A tyrosine in a loop, with acidic side chains and lysines nearby, is the landmark of this site. It belongs to the target, a transcriptional regulator (possibly just one domain of it) from unclassified Candidatus Melainabacteria. The binder is a nanobody of 124 residues. Every structure here is predicted, and every verdict on binding is computed from those structures, not measured.

Target sequence: MKISSQEEYGLRCLLQVARLTSKGELASLEGIANAEHISSDYAAKLLTVLRQTNLVESVRGKNGGYKLTKLPETIYLDEVIRHLSGELFETESCQQFTGNDSKCVHISCCSIRSVWLSISQILFGILKKITLKDLMQKEDILTKYLKNDLSLAS

Starting nanobody: QVQLVESGGGLVQAGDSLRLACAASGIGDLEYRVGWFRQAPGKEREYIARILDDGSGQYYADSVKGRYTISRDNAKNTAYLQMNSLKPEDTANYYCAANVYDSSRRTYGFKQYWGQGTQVTVSS

The predicted pose of the binder on its target:
Amino acid sequence: MKISSQEEYGLRCLLQVARLTSKGELASLEGIANAEHISSDYAAKLLTVLRQTNLVESVRGKNGGYKLTKLPETIYLDEVIRHLSGELFETESCQQFTGNDSKCVHISCCSIRSVWLSISQILFGILKKITLKDLMQKEDILTKYLKNDLSLAS
Amino acid sequence: QVQLVESGGGLVQAGDSLRLACAASGIGDLEYRVGWFRQAPGKEREYIARILDDGSGQYYADSVKGRYTISRDNAKNTAYLQMNSLKPEDTANYYCAANVYDSSRRTYGFKQYWGQGTQVTVSS
């Protein structure tokens, strides 16, 4: 599985907004773009997706910017990833990989599809345990949380 | 329309137990995740605990770990917070929040609701 640019930088932009919102500040488009070393045009596209999914809201005016719509402890990572790129595996793979036909010959019973769906369920099962607040922590704190949570949950 | 109602708060002595409930109405068969939060006078709202939609994961803030237990009864669309060994610093207004997820419509997976809160007061 491959993390897309939209997933990676979309999540990075969301984290910048979350950190400034926790300080009672608005995150400007230019500030986000500068902090993530991406163009203002690309940051604007990412923030449009985040606004359309109601993860952030814009505040108009000269001193405007973006803020979170929800507490970061209530924003689950699987929900964020689904908004940025959809399911990590979708039934559309059977429609993409049809060989010479318009439909995959195994569409009614496919062991490969079952493997991809199971992997996707496992990955989203991990992501739903992580909140945006968890990602705002330092890496060592997050690593301890993930180890303890995975041990206790299994 | 989804509504959350907390109950079970009250005045208790240090060392006592209380059980809070968060009843969700208007939720039907939709999947939802529940978190508990508290706000003491003059303080920021504090995360306490959360439980996944199938009950498979329960997570706690360090301040309450070992004393509080979160659970849910999906047949009643109700989440519970069992609070044991209560201390005066646990005095706060307690809120539940739910993220309601509809797997058939991606936009519904992000709708969040809050209850009005229930007061817990722990005297020494």

Numbering runs sequentially along each chain and follows no antibody scheme. At the start, the landmark, target Tyr76, lies against binder Arg33, Arg50 and Asn99. The nanobody's CDR2 meets target Lys128, Lys129 and Tyr145, its CDR3 reaches Lys70 and Glu79, and its framework covers Leu71, Glu73 and Thr74. Each design is made from the best one so far, which we call the baseline, and is compared with it.

## Design 1: position 57

We replace Gly57 in CDR2, which has no stable contact with the target, with Phe. The modeled complex suggests that this tightens binding, and the design becomes the baseline. The new ring rests on target Lys129, Tyr145 and Leu150, probably covering nonpolar surface that glycine leaves open.

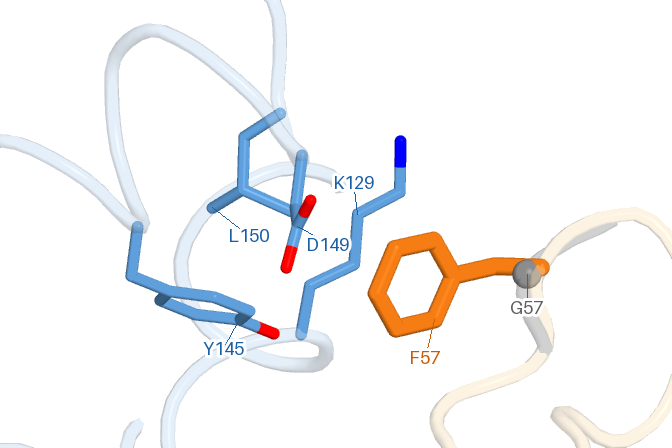
Gly57 to Phe beside target Lys129, Tyr145 and Leu150, with the old residue gray, the new one orange and target residues blue. Throughout, dashed lines are the polar contacts of just the one model drawn; the text counts only contacts that most of the models share.

## Design 2: positions 28, 102 and 110

The replacements are Gly28 to Ala in CDR1, and Asp102 to Ser and Phe110 to Tyr in CDR3. Only Phe110 touches the target, at Glu79. If we introduce all three, predicted binding holds about steady, and we keep the baseline. Tyr110 retains that contact and adds target Lys70, while the other two positions stay off the interface.

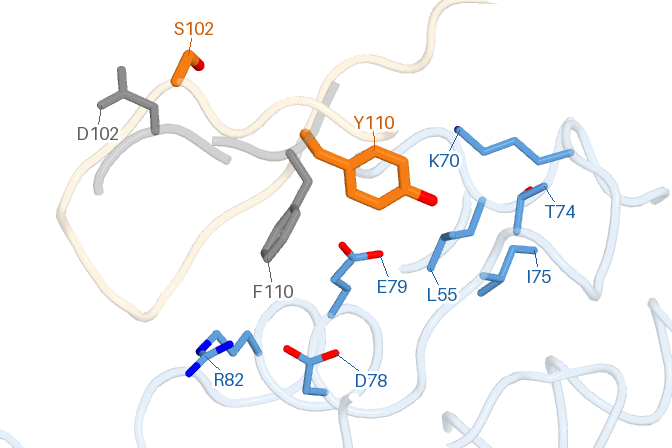
Phe110 to Tyr and Asp102 to Ser, shown with target Lys70, Asp78 and Glu79.

## Design 3: position 50

Arg50 in CDR2 lies against target Tyr76 and Thr131, forms a salt bridge with Asp134, and hydrogen bonds to Tyr145 and the Lys129 backbone. Should we change Arg50 to Lys, recognition is predicted to deteriorate sharply, so arginine stays. Lysine keeps only the salt bridge. Charge alone seems insufficient: arginine's flat guanidinium group can also pack and donate hydrogen bonds in several directions.

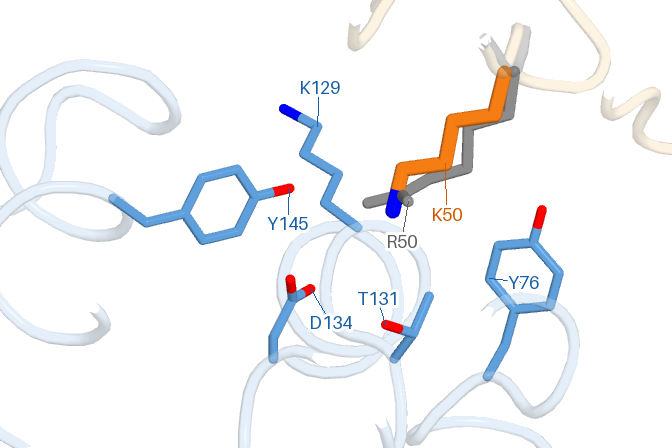
Arg50 to Lys among target Tyr76, Lys129, Thr131, Asp134 and Tyr145.

## Design 4: positions 50, 107 and 108

Arg50 to Glu alters the same network, and comes with Thr107 to Asn and Tyr108 to Phe in CDR3. Thr107 has a backbone hydrogen bond with target His83, which Tyr108 grazes. Modeling suggests that the combination greatly loosens binding, and it is dropped. No reliable pose emerges. A carboxylate near target Asp134 would plausibly be repelled, but we cannot separate the three effects.

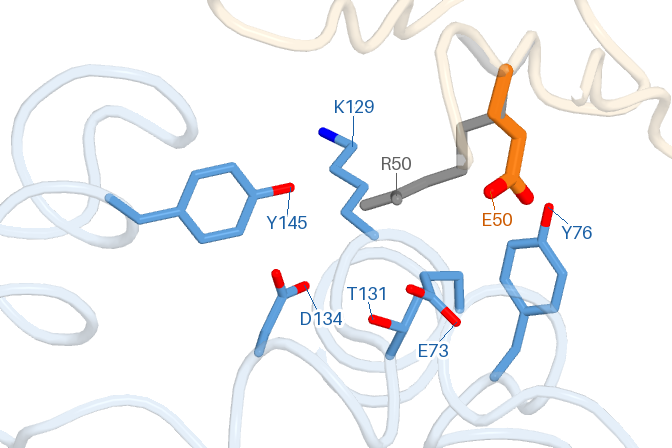
Arg50 to Glu, laid onto the earlier design's pose, near target Tyr76, Asp134 and Tyr145.

## Design 5: positions 57, 59 and 108

Here we change Phe57 to Ile, Tyr59 to Thr and Tyr108 to Val. Both CDR2 rings touch target Tyr145, Phe57 also meets Lys129 and Leu150, and Tyr108 brushes His83. With these in place we see looser predicted binding, and the baseline stands. Ile57 loses target Tyr145, Thr59 hardly reaches it, and Val108 still brushes His83. Binder Trp114 also leaves target Leu71. Poorer coverage of Tyr145 may contribute, though no replacement is tested alone.

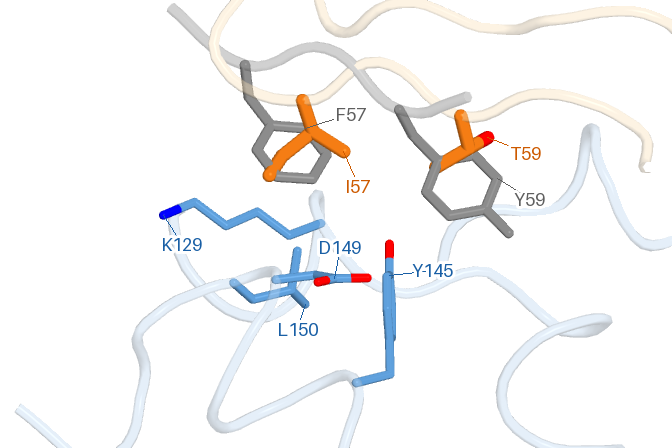
Phe57 to Ile and Tyr59 to Thr, facing target Lys129, Tyr145 and Leu150.

## Design 6: position 52

Leu52 in CDR2 sits against target Lys128 and Lys129. Should we change Leu52 to Phe, computed recognition becomes far worse, so leucine is retained. The complex cannot be placed with confidence, leaving no contacts to explain the loss. Perhaps the rigid ring is too bulky for this spot.

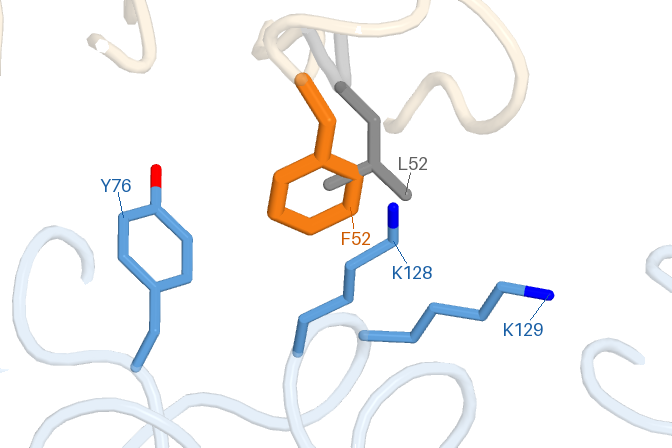
Leu52 to Phe with target Tyr76, Lys128 and Lys129.

## Design 7: position 59

Tyr59 in CDR2 leans on target Tyr145. The modeled complex suggests that Tyr59 to His tightens binding, and His59 joins Phe57 in the baseline. The smaller ring touches the same tyrosine. Elsewhere, binder Arg33 no longer sits close to the like charge of target Lys128. That relief may help, but the local contacts do not explain the gain.

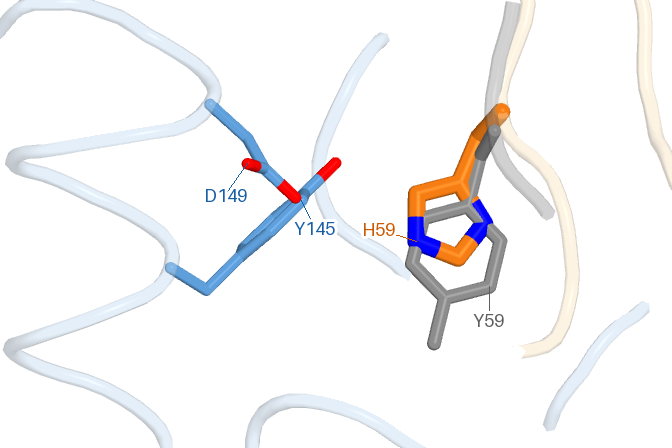
Tyr59 to His next to target Tyr145 and Asp149.

## Design 8: position 110

Phe110 in CDR3 rests on target Glu79. If we change Phe110 to Asn, we see roughly steady predicted binding, and the baseline is unchanged. Asn110 lies against target Asn54 and makes backbone hydrogen bonds with Asn54 and Lys70. The ring appears dispensable, perhaps because polar contacts make up for it.

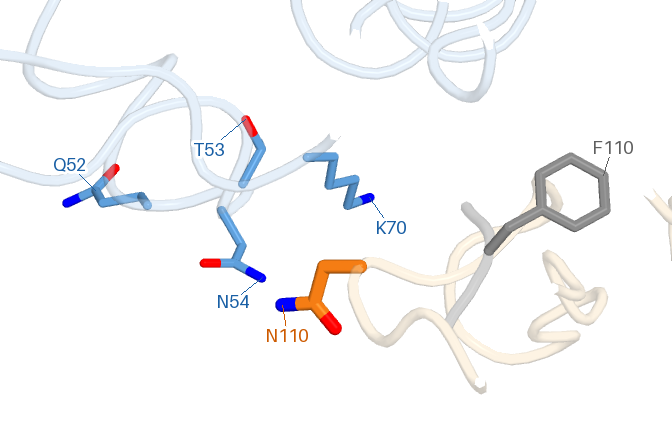
Phe110 to Asn, with the old binder laid onto the new pose, near target Thr53, Asn54 and Lys70.

## Design 9: positions 30, 109 and 110

This design combines Leu30 to Ser in CDR1 with Gly109 to Leu and Phe110 to Asn in CDR3. Of the old residues, only Phe110 has a steady partner, target Glu79. Should all three be made, recognition is expected to improve, and all are carried forward.

Leu109 nestles among target Thr53, Leu55, Glu79 and His83, with backbone hydrogen bonds to Asn54 and Lys70. Ser30 makes no steady contact, and Asn110 only skims the target. Binder Thr107 gains hydrogen bonds to target Glu79 and His83, while binder Arg33 and Asn99 lose their links to Glu79. Since Asn110 alone changes little, burial of the leucine is a reasonable explanation, although no design isolates it.

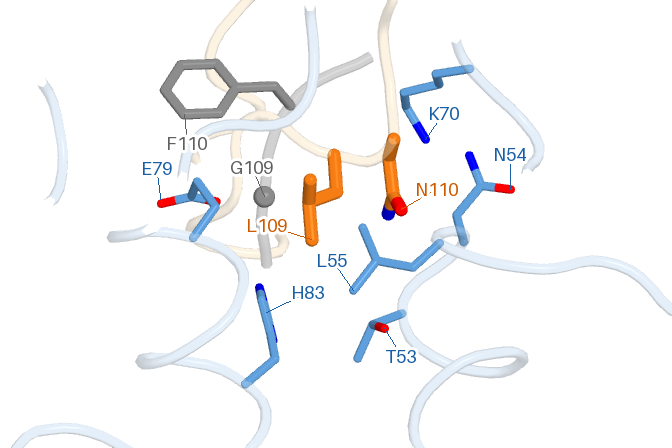
Gly109 to Leu and Phe110 to Asn, with the old binder laid onto the new pose, beside target Thr53, Leu55, Glu79 and His83.

## Design 10: position 107

Binder Thr107 now hydrogen bonds to target Glu79 and His83. Modeling suggests that Thr107 to Ser leaves binding essentially unchanged, and we keep threonine. Serine makes only glancing contact with either partner, so those bonds may be worth little, as is common where water competes for them.

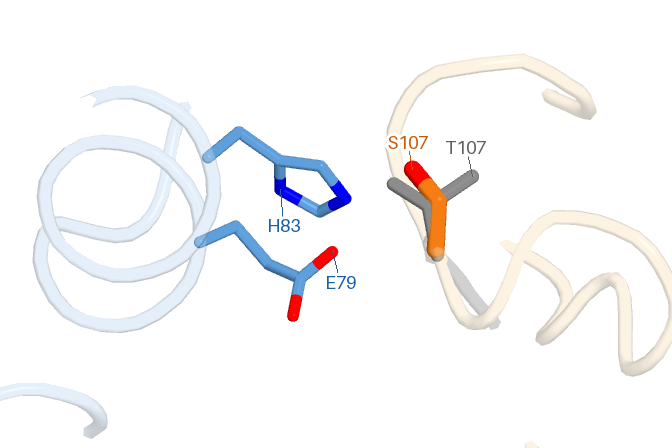
Thr107 to Ser beside target Glu79 and His83.

## Design 11: position 50

Binder Arg50 still links target Tyr76, Lys129, Thr131, Asp134 and Tyr145. If we change Arg50 to Trp, predicted binding is much looser, and the design is set aside. There is no trustworthy pose to inspect. Tryptophan is flat but uncharged and lysine is charged but not flat, so the site probably needs arginine's combination of shape, charge and hydrogen bonding.

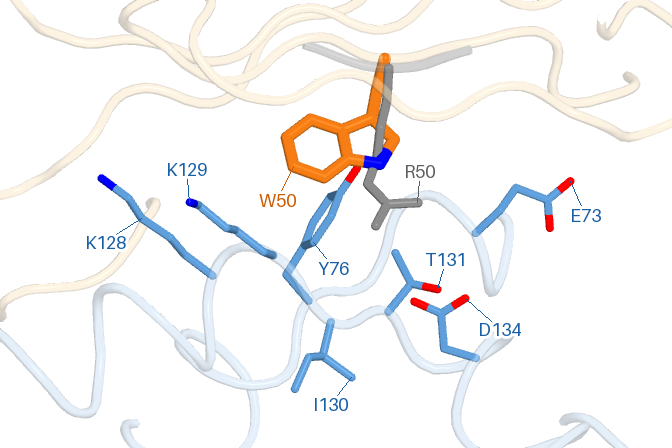
Arg50 to Trp amid target Tyr76, Lys129, Thr131 and Asp134.

## Design 12: position 33

Arg33 in CDR1 lies on target Tyr76 and forms a salt bridge with Asp78. Should we change Arg33 to Leu, modeled recognition deteriorates severely, and the baseline stays. The pose is again uncertain. Leucine cannot pair with a carboxylate, which may be why it suits this acidic patch poorly.

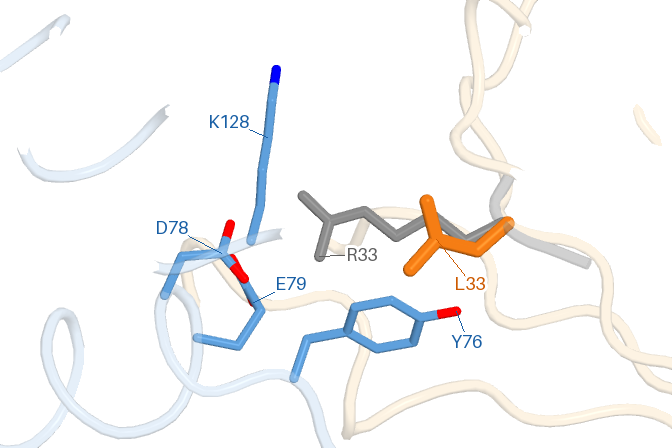
Arg33 to Leu, laid onto the earlier design's pose, with target Tyr76, Asp78 and Glu79.

## Design 13: positions 33, 108 and 109

We combine Arg33 to Asp, Tyr108 to Trp and Leu109 to Phe. In the baseline, Arg33 pairs with target Asp78, Tyr108 meets Glu79 through packing and a backbone hydrogen bond, and Leu109 occupies the patch around target Leu55. The modeled complex suggests far looser binding, so none is kept.

Asp33 still touches target Tyr76 but has no salt bridge, Trp108 shifts to target Arg82, and Phe109 retains only Thr53 and His83. Binder Arg50 also loses target Thr131 and Asp134. Removing the positive charge at position 33 is a suspect consistent with design 12, but the larger rings may share the blame.

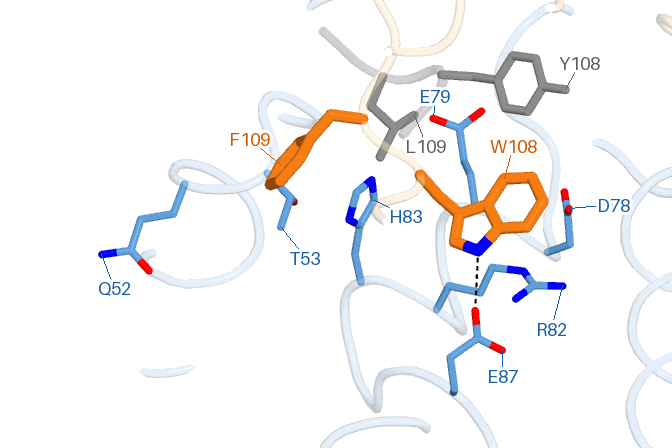
Leu109 to Phe and Tyr108 to Trp near target Thr53, Glu79, Arg82 and His83.

## Design 14: position 106

Arg106 in CDR3 has no lasting target contact. If we change Arg106 to Asn, computed binding stays about level, and the baseline remains. Asn106 just grazes target Arg82 and His83. Unlike the arginines at 33 and 50, this one appears peripheral.

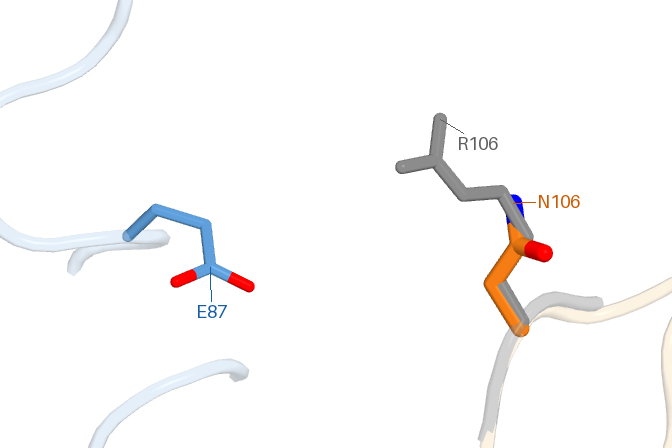
Arg106 to Asn, shown with target Glu87.

## Design 15: position 57

Binder Phe57 currently rests on target Lys129 and Leu150. Should we change Phe57 to Glu, recognition is predicted to fall steeply, so the ring stays. Glu57 touches Lys129 and forms a salt bridge with it, but loses Leu150. The ion pair probably cannot repay the lost nonpolar packing and the cost of taking water from a carboxylate.

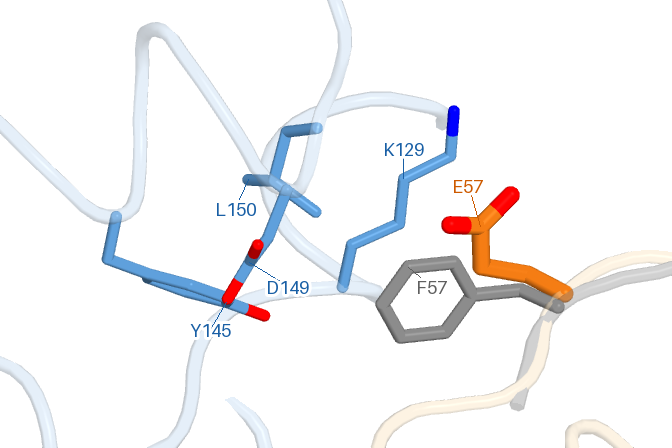
Phe57 to Glu facing target Lys129, Asp149 and Leu150.

## Design 16: position 57 again

Starting from the same contacts with target Lys129 and Leu150, we change Phe57 to Trp. The model suggests that binding hardly changes, and phenylalanine is retained. Trp57 keeps both partners and adds target Tyr145, while binder His59 gains a hydrogen bond to target Asp149. Either aromatic side chain seems to cover the useful surface, and extra contacts need not bring extra benefit.

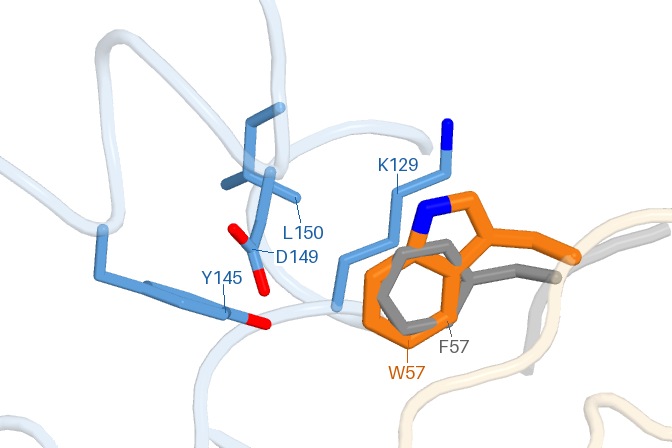
Phe57 to Trp beside target Lys129, Tyr145, Asp149 and Leu150.

## Design 17: positions 59, 109 and 110

The replacements are His59 to Tyr, Leu109 to Gly and Asn110 to Tyr. His59 touches target Tyr145, Leu109 sits among Thr53, Leu55, Glu79 and His83, and Asn110 skims Thr53 and Asn54. If we introduce all three, we see looser predicted binding, and the baseline holds.

Tyr59 keeps its partner and Tyr110 settles on target Thr53 and Asn54, but Gly109 retains only a backbone hydrogen bond to Lys70. Binder Thr107 and Tyr108 lose hydrogen bonds too. Both the missing leucine and the reversal of design 7 could contribute.

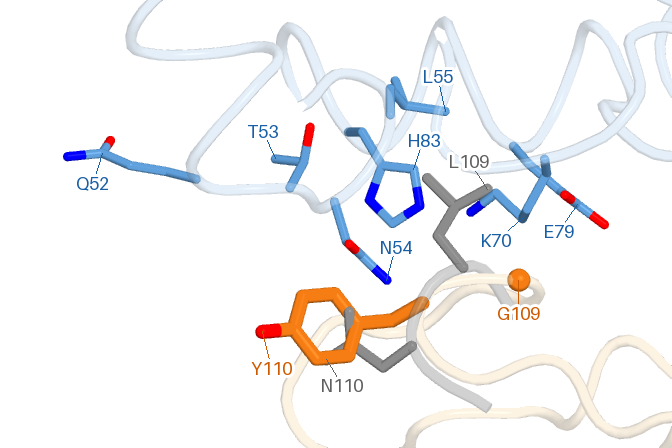
Leu109 to Gly and Asn110 to Tyr with target Thr53, Asn54, Leu55 and Lys70.

## What the target wants

The best overall is design 9, which has a confidently modeled interface and is predicted to bind far better than the start. It carries Leu30 to Ser, Gly57 to Phe, Tyr59 to His, Gly109 to Leu and Phe110 to Asn.

Final nanobody: QVQLVESGGGLVQAGDSLRLACAASGIGDSEYRVGWFRQAPGKEREYIARILDDGSFQHYADSVKGRYTISRDNAKNTAYLQMNSLKPEDTANYYCAANVYDSSRRTYLNKQYWGQGTQVTVSS

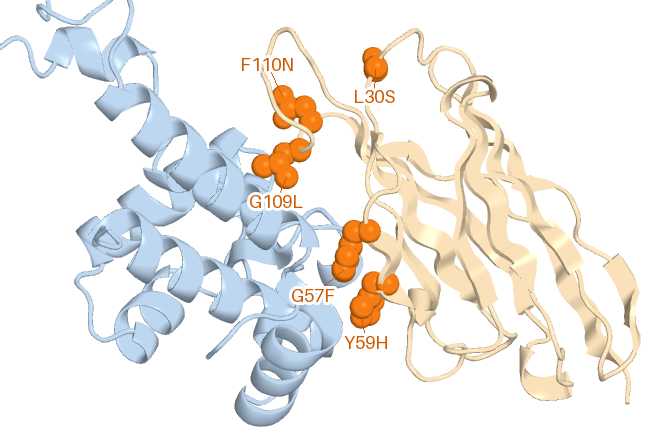
The whole final complex, with the target pale blue, the binder pale orange and side chains that differ from the start as orange spheres.

The predictions favor two binder arginines against target Tyr76: Arg33 paired with Asp78, and Arg50 paired with Asp134 and hydrogen bonded to its neighbors. In the rest of CDR2 they favor leucine at 52, an aromatic ring at 57 over target Lys129 and Leu150, and histidine at 59 against Tyr145. In CDR3 they point to leucine at 109 near target Leu55, though that evidence comes from combined replacements. Framework Phe37, Tyr47 and Trp114, with CDR3 Asn99 and Gln112, cover the target from Lys70 to Thr74, but their preferences are untested.

Binder positions 106, 107 and 110 look tolerant of the single replacements tried. The predictions argue against replacing either of the two interface arginines, even with lysine at 50, against enlarging 52 to phenylalanine, and against trading the ring at 57 for an acidic side chain, even one that gains a salt bridge.